Q: The target is a polymerase nucleotidyl transferase domain-containing protein from Cytophagales.

Target sequence: MKKISKRLFLKQVKESILAIDPEAEVYLFGSRARGDYRRNSDWDFLVLTDKTLDQKLEYAIWDTFTELELASEQIINPIVHEKREWVKRPASPLYGNISLDGRPI

Starting minibinder sequence: PAKRPKGEPPSPATQRLIARLKKEYDDLKMTYVDVKLEAAGAPTPEVRQLKDDLRADLLALLKTIKDLQ

A model of the two together, with the target as the first chain:
């Protein structure tokens, strides 16, 4: 893999988020987690933070993913939530899909 | 690897433009994520086309930001 291997890319994503919040949990979901992706498929990540997700933290996380996209030429779709809010989540197609195919990285 | 050629950083005005474009990119990405999730429930040709158009806009904006840096 000349561009970037899945393993190296996931490591870079994890390290970049942990630099903002060392206690964050990061999950890959979607086709890249299921294995039914195409070469140009997006990368879908869930980030759960123990910190209060105020605007400053939210922007920092989104900016980090934009920098990763600029560096990797991959489309990355982050979903960001407070962990304590995530555990209370209502049933929905989004939350159900992540629960079915989400994998910690 | 250094891709920035020993250059000076962009001017303050260009840096502010880059910051605005990155915020626009993030807002557009939020819309794209929403449309992609809605398409998972009920994909129609119109929703699929909107998704594809938004993705192309994201890539074009990324290129614009990269060219300014």

A: Every structure and effect here comes from a computed prediction of the interface, and none is confirmed by experiment.

Q: The first candidate carries L37→E, at a binder leucine that rests against the target's L94. What happens?

A: It is predicted to bind far more weakly, and the starting design remains the parent. No reliable pose emerges, but a charged glutamate probably suits the hydrophobic patch around L94 poorly.

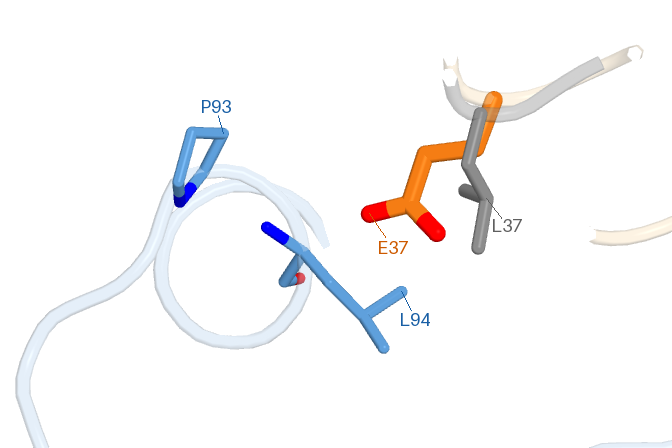
L37→E laid onto the parent's pose near target P93 and L94, with the old side chain gray, the new one orange and target residues blue. Throughout, dashed lines are the polar contacts of just the one model drawn; the description keeps to bonds found in a majority of the models.

Q: What about L62→F with K66→L? In the binder's second helix, L62 lies against target E69 and L70, and K66 forms a salt bridge with target E73.

A: Predicted binding is far weaker, so both are dropped. The binder's placement becomes uncertain. The larger ring may crowd the site, or the lost charge pair may matter, but the two effects cannot be separated.

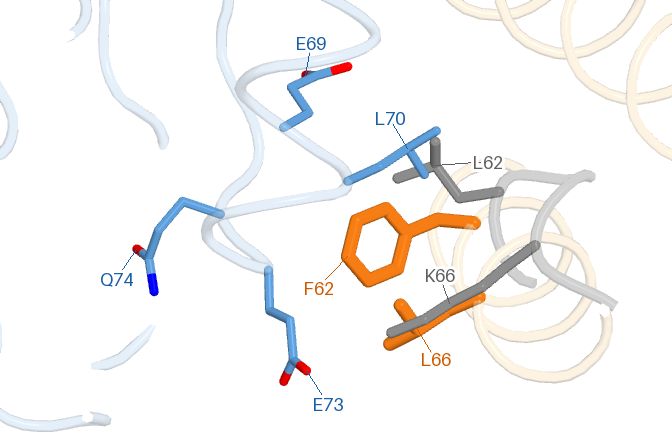
L62→F and K66→L with target E69, L70, E73 and Q74.

Q: Another pair is D26→I and L59→K. Binder D26 hydrogen-bonds to target T66 and sits near the similarly charged D63, while binder L59 touches target I75. How does it fare?

A: This candidate is predicted to bind much more weakly, and the parent stays. There is no dependable pose to inspect. Lysine beside the hydrophobic I75 could be costly, though this pair alone cannot show which mutation is responsible.

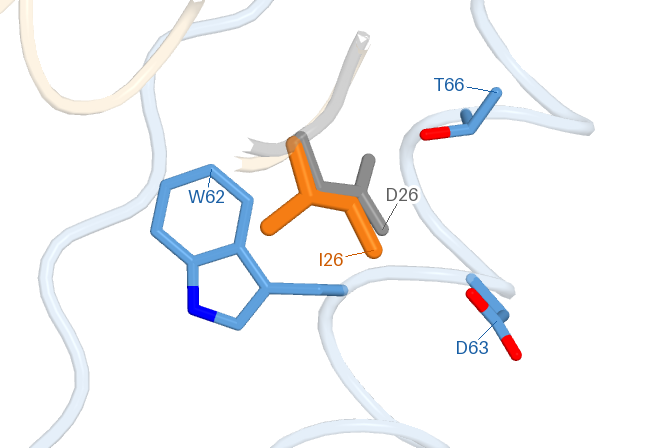
D26→I laid onto the parent's pose, with target W62, D63 and T66.

Q: And K23→L, where the lysine in the binder's first helix only grazes target Y59?

A: Much weaker binding is predicted, so K23 stays. The candidate has no trustworthy pose, and the lysine's faint contact does not explain so large a loss.

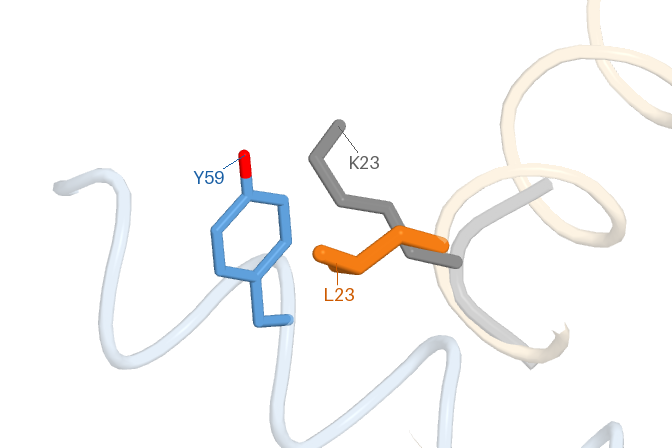
K23→L overlaid on the parent's pose beside target Y59.

Q: The binder's terminal residue, Q69, brushes target L70. What does Q69→V do?

A: It is predicted to bind about as tightly as the parent and is not kept. Valine finds no steady partner, and binder R55 stops leaning on target I75. Neither lost contact seems to contribute much.

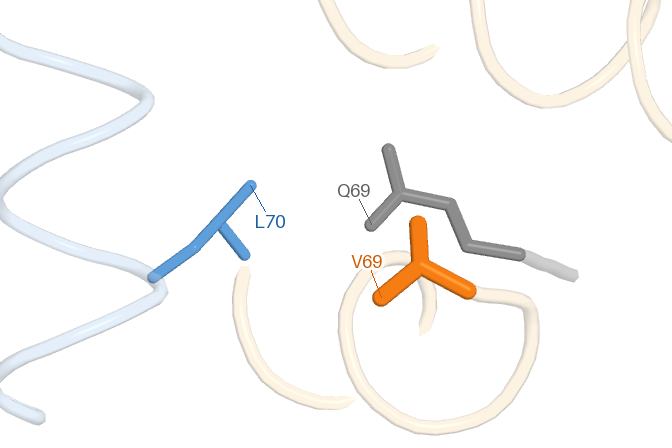
Q69→V with target L70.

Q: D27→K reverses a charge in the binder's first helix, at a residue with no steady target contact. Does it matter?

A: Yes, the candidate is predicted to bind more tightly and becomes the parent. Lysine has no steady contact either, so direct interactions do not explain the gain. This face of the target is rich in acidic residues, and removing a negative charge may ease longer-range repulsion.

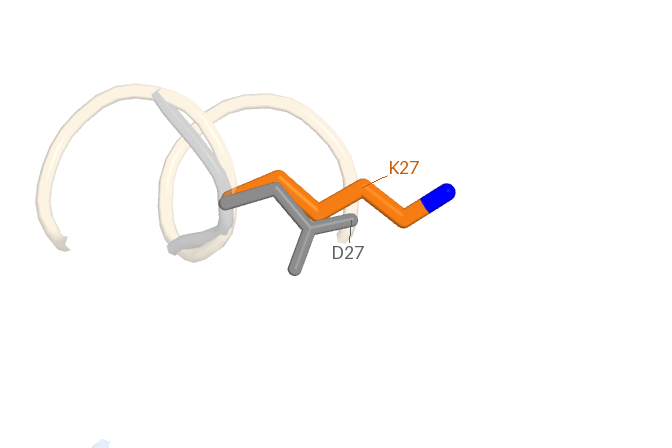
D27→K, with no target residue close enough to be drawn.

Q: How does K66→R compare, given the binder lysine's salt bridge to target E73?

A: Predicted binding is essentially unchanged, and the parent keeps lysine. Arginine preserves the bridge, lies against target L70 and E73, and hydrogen-bonds to the L70 backbone. The positive charge that both residues share may be what counts.

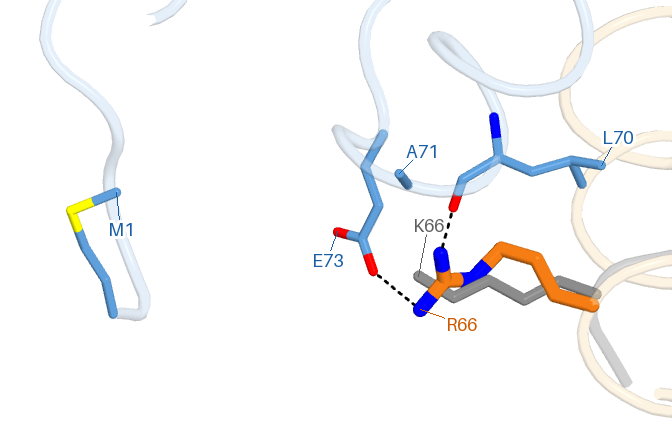
K66→R with target M1, L70, A71 and E73.

Q: What about D26→I by itself, replacing the binder aspartate that hydrogen-bonds to target T66 and lies near target D63?

A: This candidate is predicted to bind far more tightly and is the new parent. Isoleucine nestles against target Y59, W62 and D63, and binder K29 gains a hydrogen bond to target N77. The mutation probably relieves repulsion between the aspartates while covering aromatic surface. It also points to L59→K as the problem in the earlier pair, although that parent lacked D27→K.

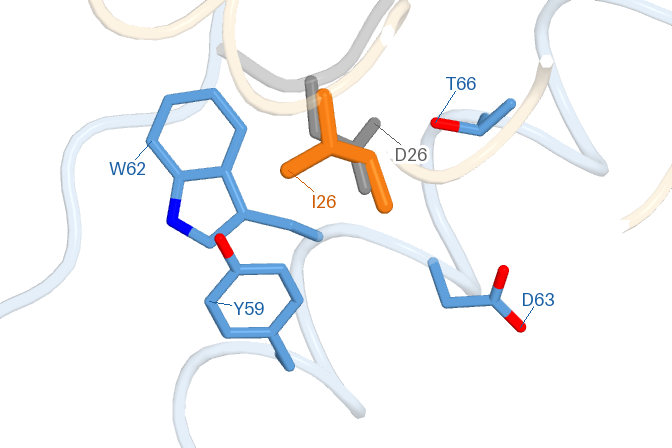
D26→I with target Y59, W62, D63 and T66.

Q: G41→A adds a methyl group in a binder loop, where glycine makes no lasting contact with the target. What follows?

A: The candidate is expected to bind about as tightly, so glycine stays. Alanine reaches target P93 and L94, but so small a contact apparently adds little.

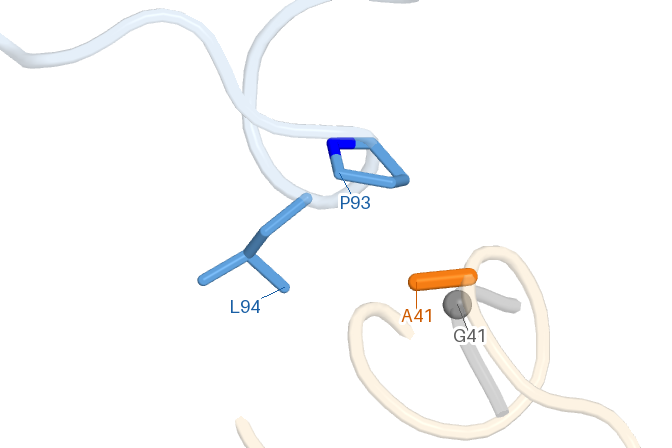
G41→A with target P93 and L94.

Q: Binder Y32 hydrogen-bonds to target D42 and rests on target N77. What is the effect of Y32→K?

A: It is predicted to bind more weakly and is set aside. The new lysine forms a salt bridge with D42 and a hydrogen bond with N77, but binder K36 loses its bridge to D42, and binder K29 its bond to N77. It seems to compete for partners that its neighbours already serve, while giving up the ring's packing.

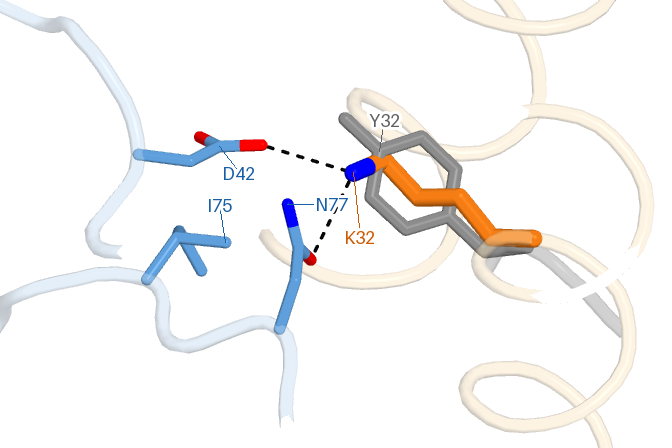
Y32→K with target D42, I75 and N77.

Q: Next come K22→N and I26→M together. Binder K22 forms a salt bridge with target E67, and binder I26 sits against target Y59, W62 and D63. What is the result?

A: Far weaker binding is predicted, and neither is carried forward. Asparagine only skims target T66, with the salt bridge gone, while methionine touches Y59 and W62 but no longer D63. The missing charge pair, the more flexible side chain at position 26, or both could be responsible.

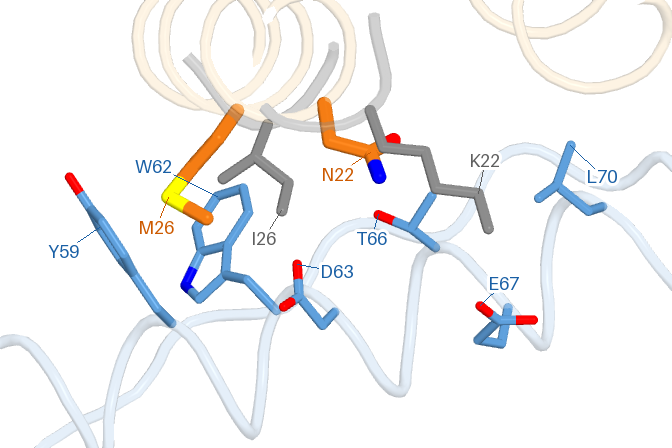
K22→N and I26→M with target Y59, W62, D63, T66, E67 and L70.

Q: And L58→V with L59→V, in the binder's second helix? L58 has no regular target contact, and L59 lies on target I75.

A: The pair is predicted to bind more tightly, and both mutations pass into the parent. V59 still meets I75, which V58 just reaches. Elsewhere, binder M30 gains packing against target E58 and binder K66 against target E73, while binder Y32 loses its packing on target N77. Shorter side chains may let the helices settle differently, but neither valine can be credited alone.

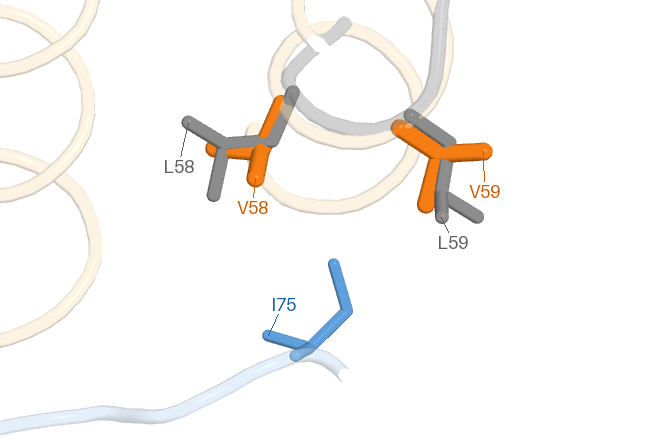
L58→V and L59→V with target I75.

Q: Binder Y25 lies across target T66 and E69 and hydrogen-bonds to the latter. What does Y25→R give?

A: Predicted binding stays about level, so tyrosine remains. Arginine forms a salt bridge with E69, binder K22 picks up contact with T66, and binder V33 loses contact with target W62. The charge pair plausibly makes up for the ring's lost interactions.

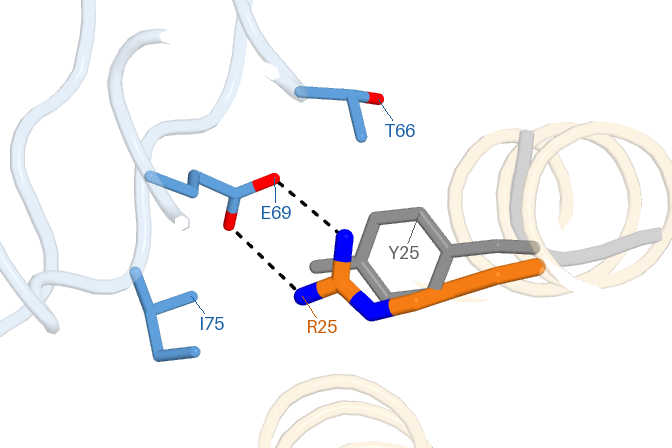
Y25→R with target T66, E69 and I75.

Q: In this parent, binder K27 lightly touches target Y59. How does K27→H do?

A: It is predicted to bind about equally well, and lysine is retained. Histidine rests against Y59 and hydrogen-bonds to it without evident benefit. This fits the idea that the earlier gain here comes mainly from removing aspartate.

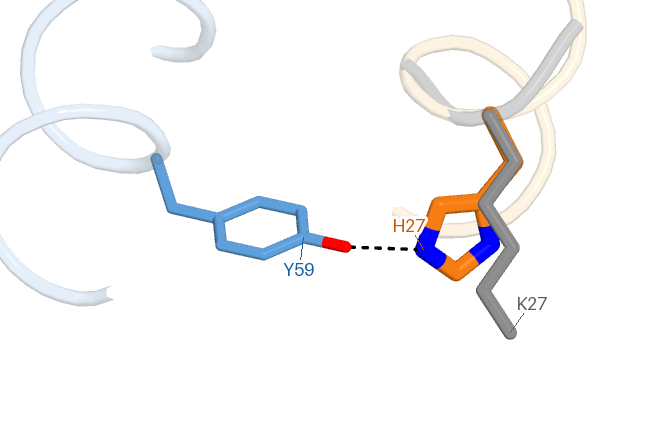
K27→H with target Y59.

Q: What about L37→V, with the binder leucine now contacting target I79 and L94?

A: There is little change in predicted binding, and the parent stands. Valine touches the same residues. Taken with the glutamate result, this suggests that hydrophobic character matters more here than exact size.

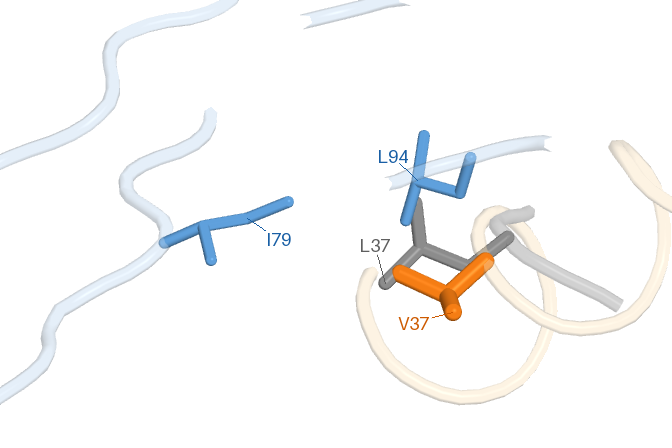
L37→V with target I79 and L94.

Q: Y25→D replaces the binder tyrosine that covers target T66 and hydrogen-bonds to target E69. What is predicted?

A: The candidate is predicted to bind far more weakly and is discarded. Its pose is unreliable, but aspartate would put a negative charge near E69 and offer little packing. Tyrosine and arginine can both reach that glutamate and donate hydrogen bonds to it, which may be why they fit.

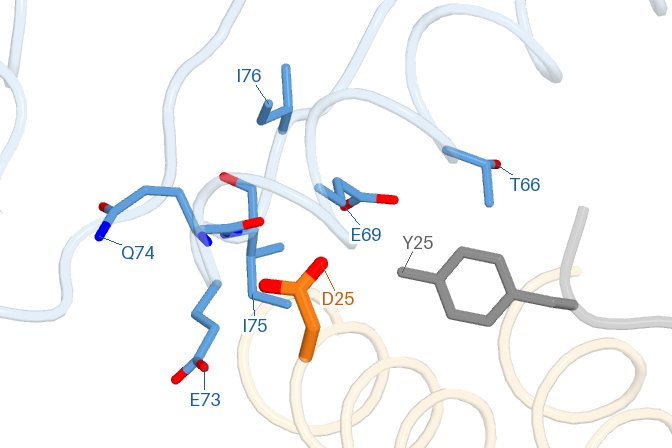
Y25→D laid onto the parent's pose, with target T66, E69, E73, Q74, I75 and I76.

Q: Binder M30 sits against target E58, Y59 and W62. What happens with M30→R?

A: Binding is predicted to be much the same, so methionine stays. Arginine keeps the W62 contact and forms a salt bridge with E58, while binder Y32 regains its packing on target N77. These gains may offset the lost contact with Y59.

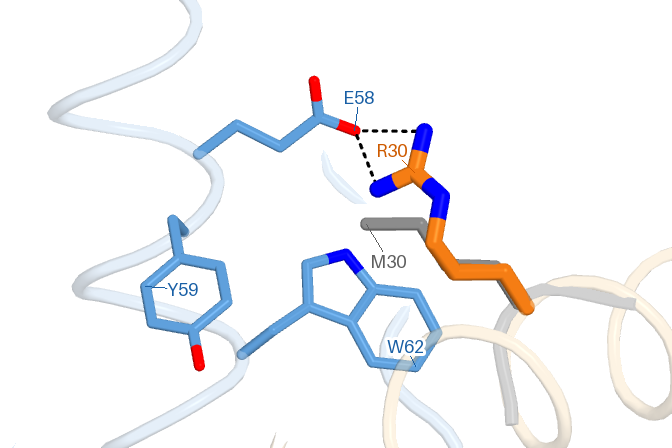
M30→R with target E58, Y59 and W62.

Q: Which design comes out best overall?

A: The parent carrying D26→I, D27→K, L58→V and L59→V. It is predicted to bind far more tightly than the starting design, and its interface is modelled with confidence.

Final sequence: PAKRPKGEPPSPATQRLIARLKKEYIKLKMTYVDVKLEAAGAPTPEVRQLKDDLRADVVALLKTIKDLQ

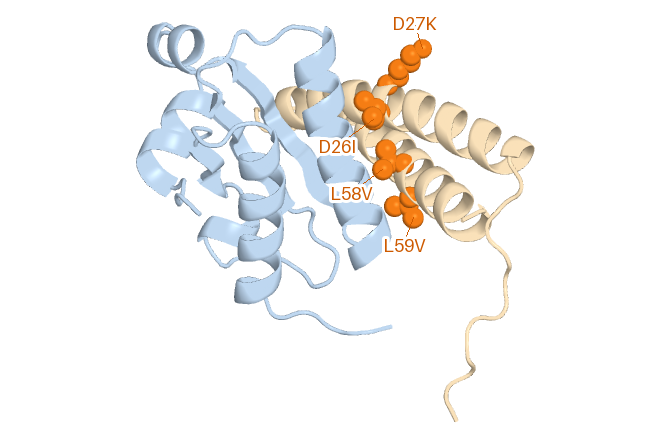
The whole final complex, with the target pale blue, the binder pale orange and side chains that differ from the start as orange spheres.

Q: What does this target want from a binder?

A: The predictions favor hydrophobic contacts bordered by partners for the target's acidic residues. On the binder's first helix, isoleucine at 26 suits target Y59 and W62, with methionine or arginine at 30 alongside. Leucine or valine at 37 covers target I79 and L94, and tyrosine or arginine at 25 engages target E69. On the second helix, valines at 58 and 59 are favored as a pair near target I75, while binder L62 and I65 cover target L70.

Around these, the modelled salt bridges join binder K22 to target E67, binder K29 to target E69, binder K36 to target D42 and D44, and binder R55 to target D42, though none of these binder residues is varied alone. Lysine or arginine at binder position 66 pairs with target E73.

The predictions disfavor acidic residues at binder positions 25, 26, 27 and 37, leucine at 23, lysine in place of tyrosine at 32, and probably lysine at 59. Extra contacts alone often leave predicted binding unchanged. The favored binder keeps its hydrophobic contacts and holds negative charge away from this acidic face.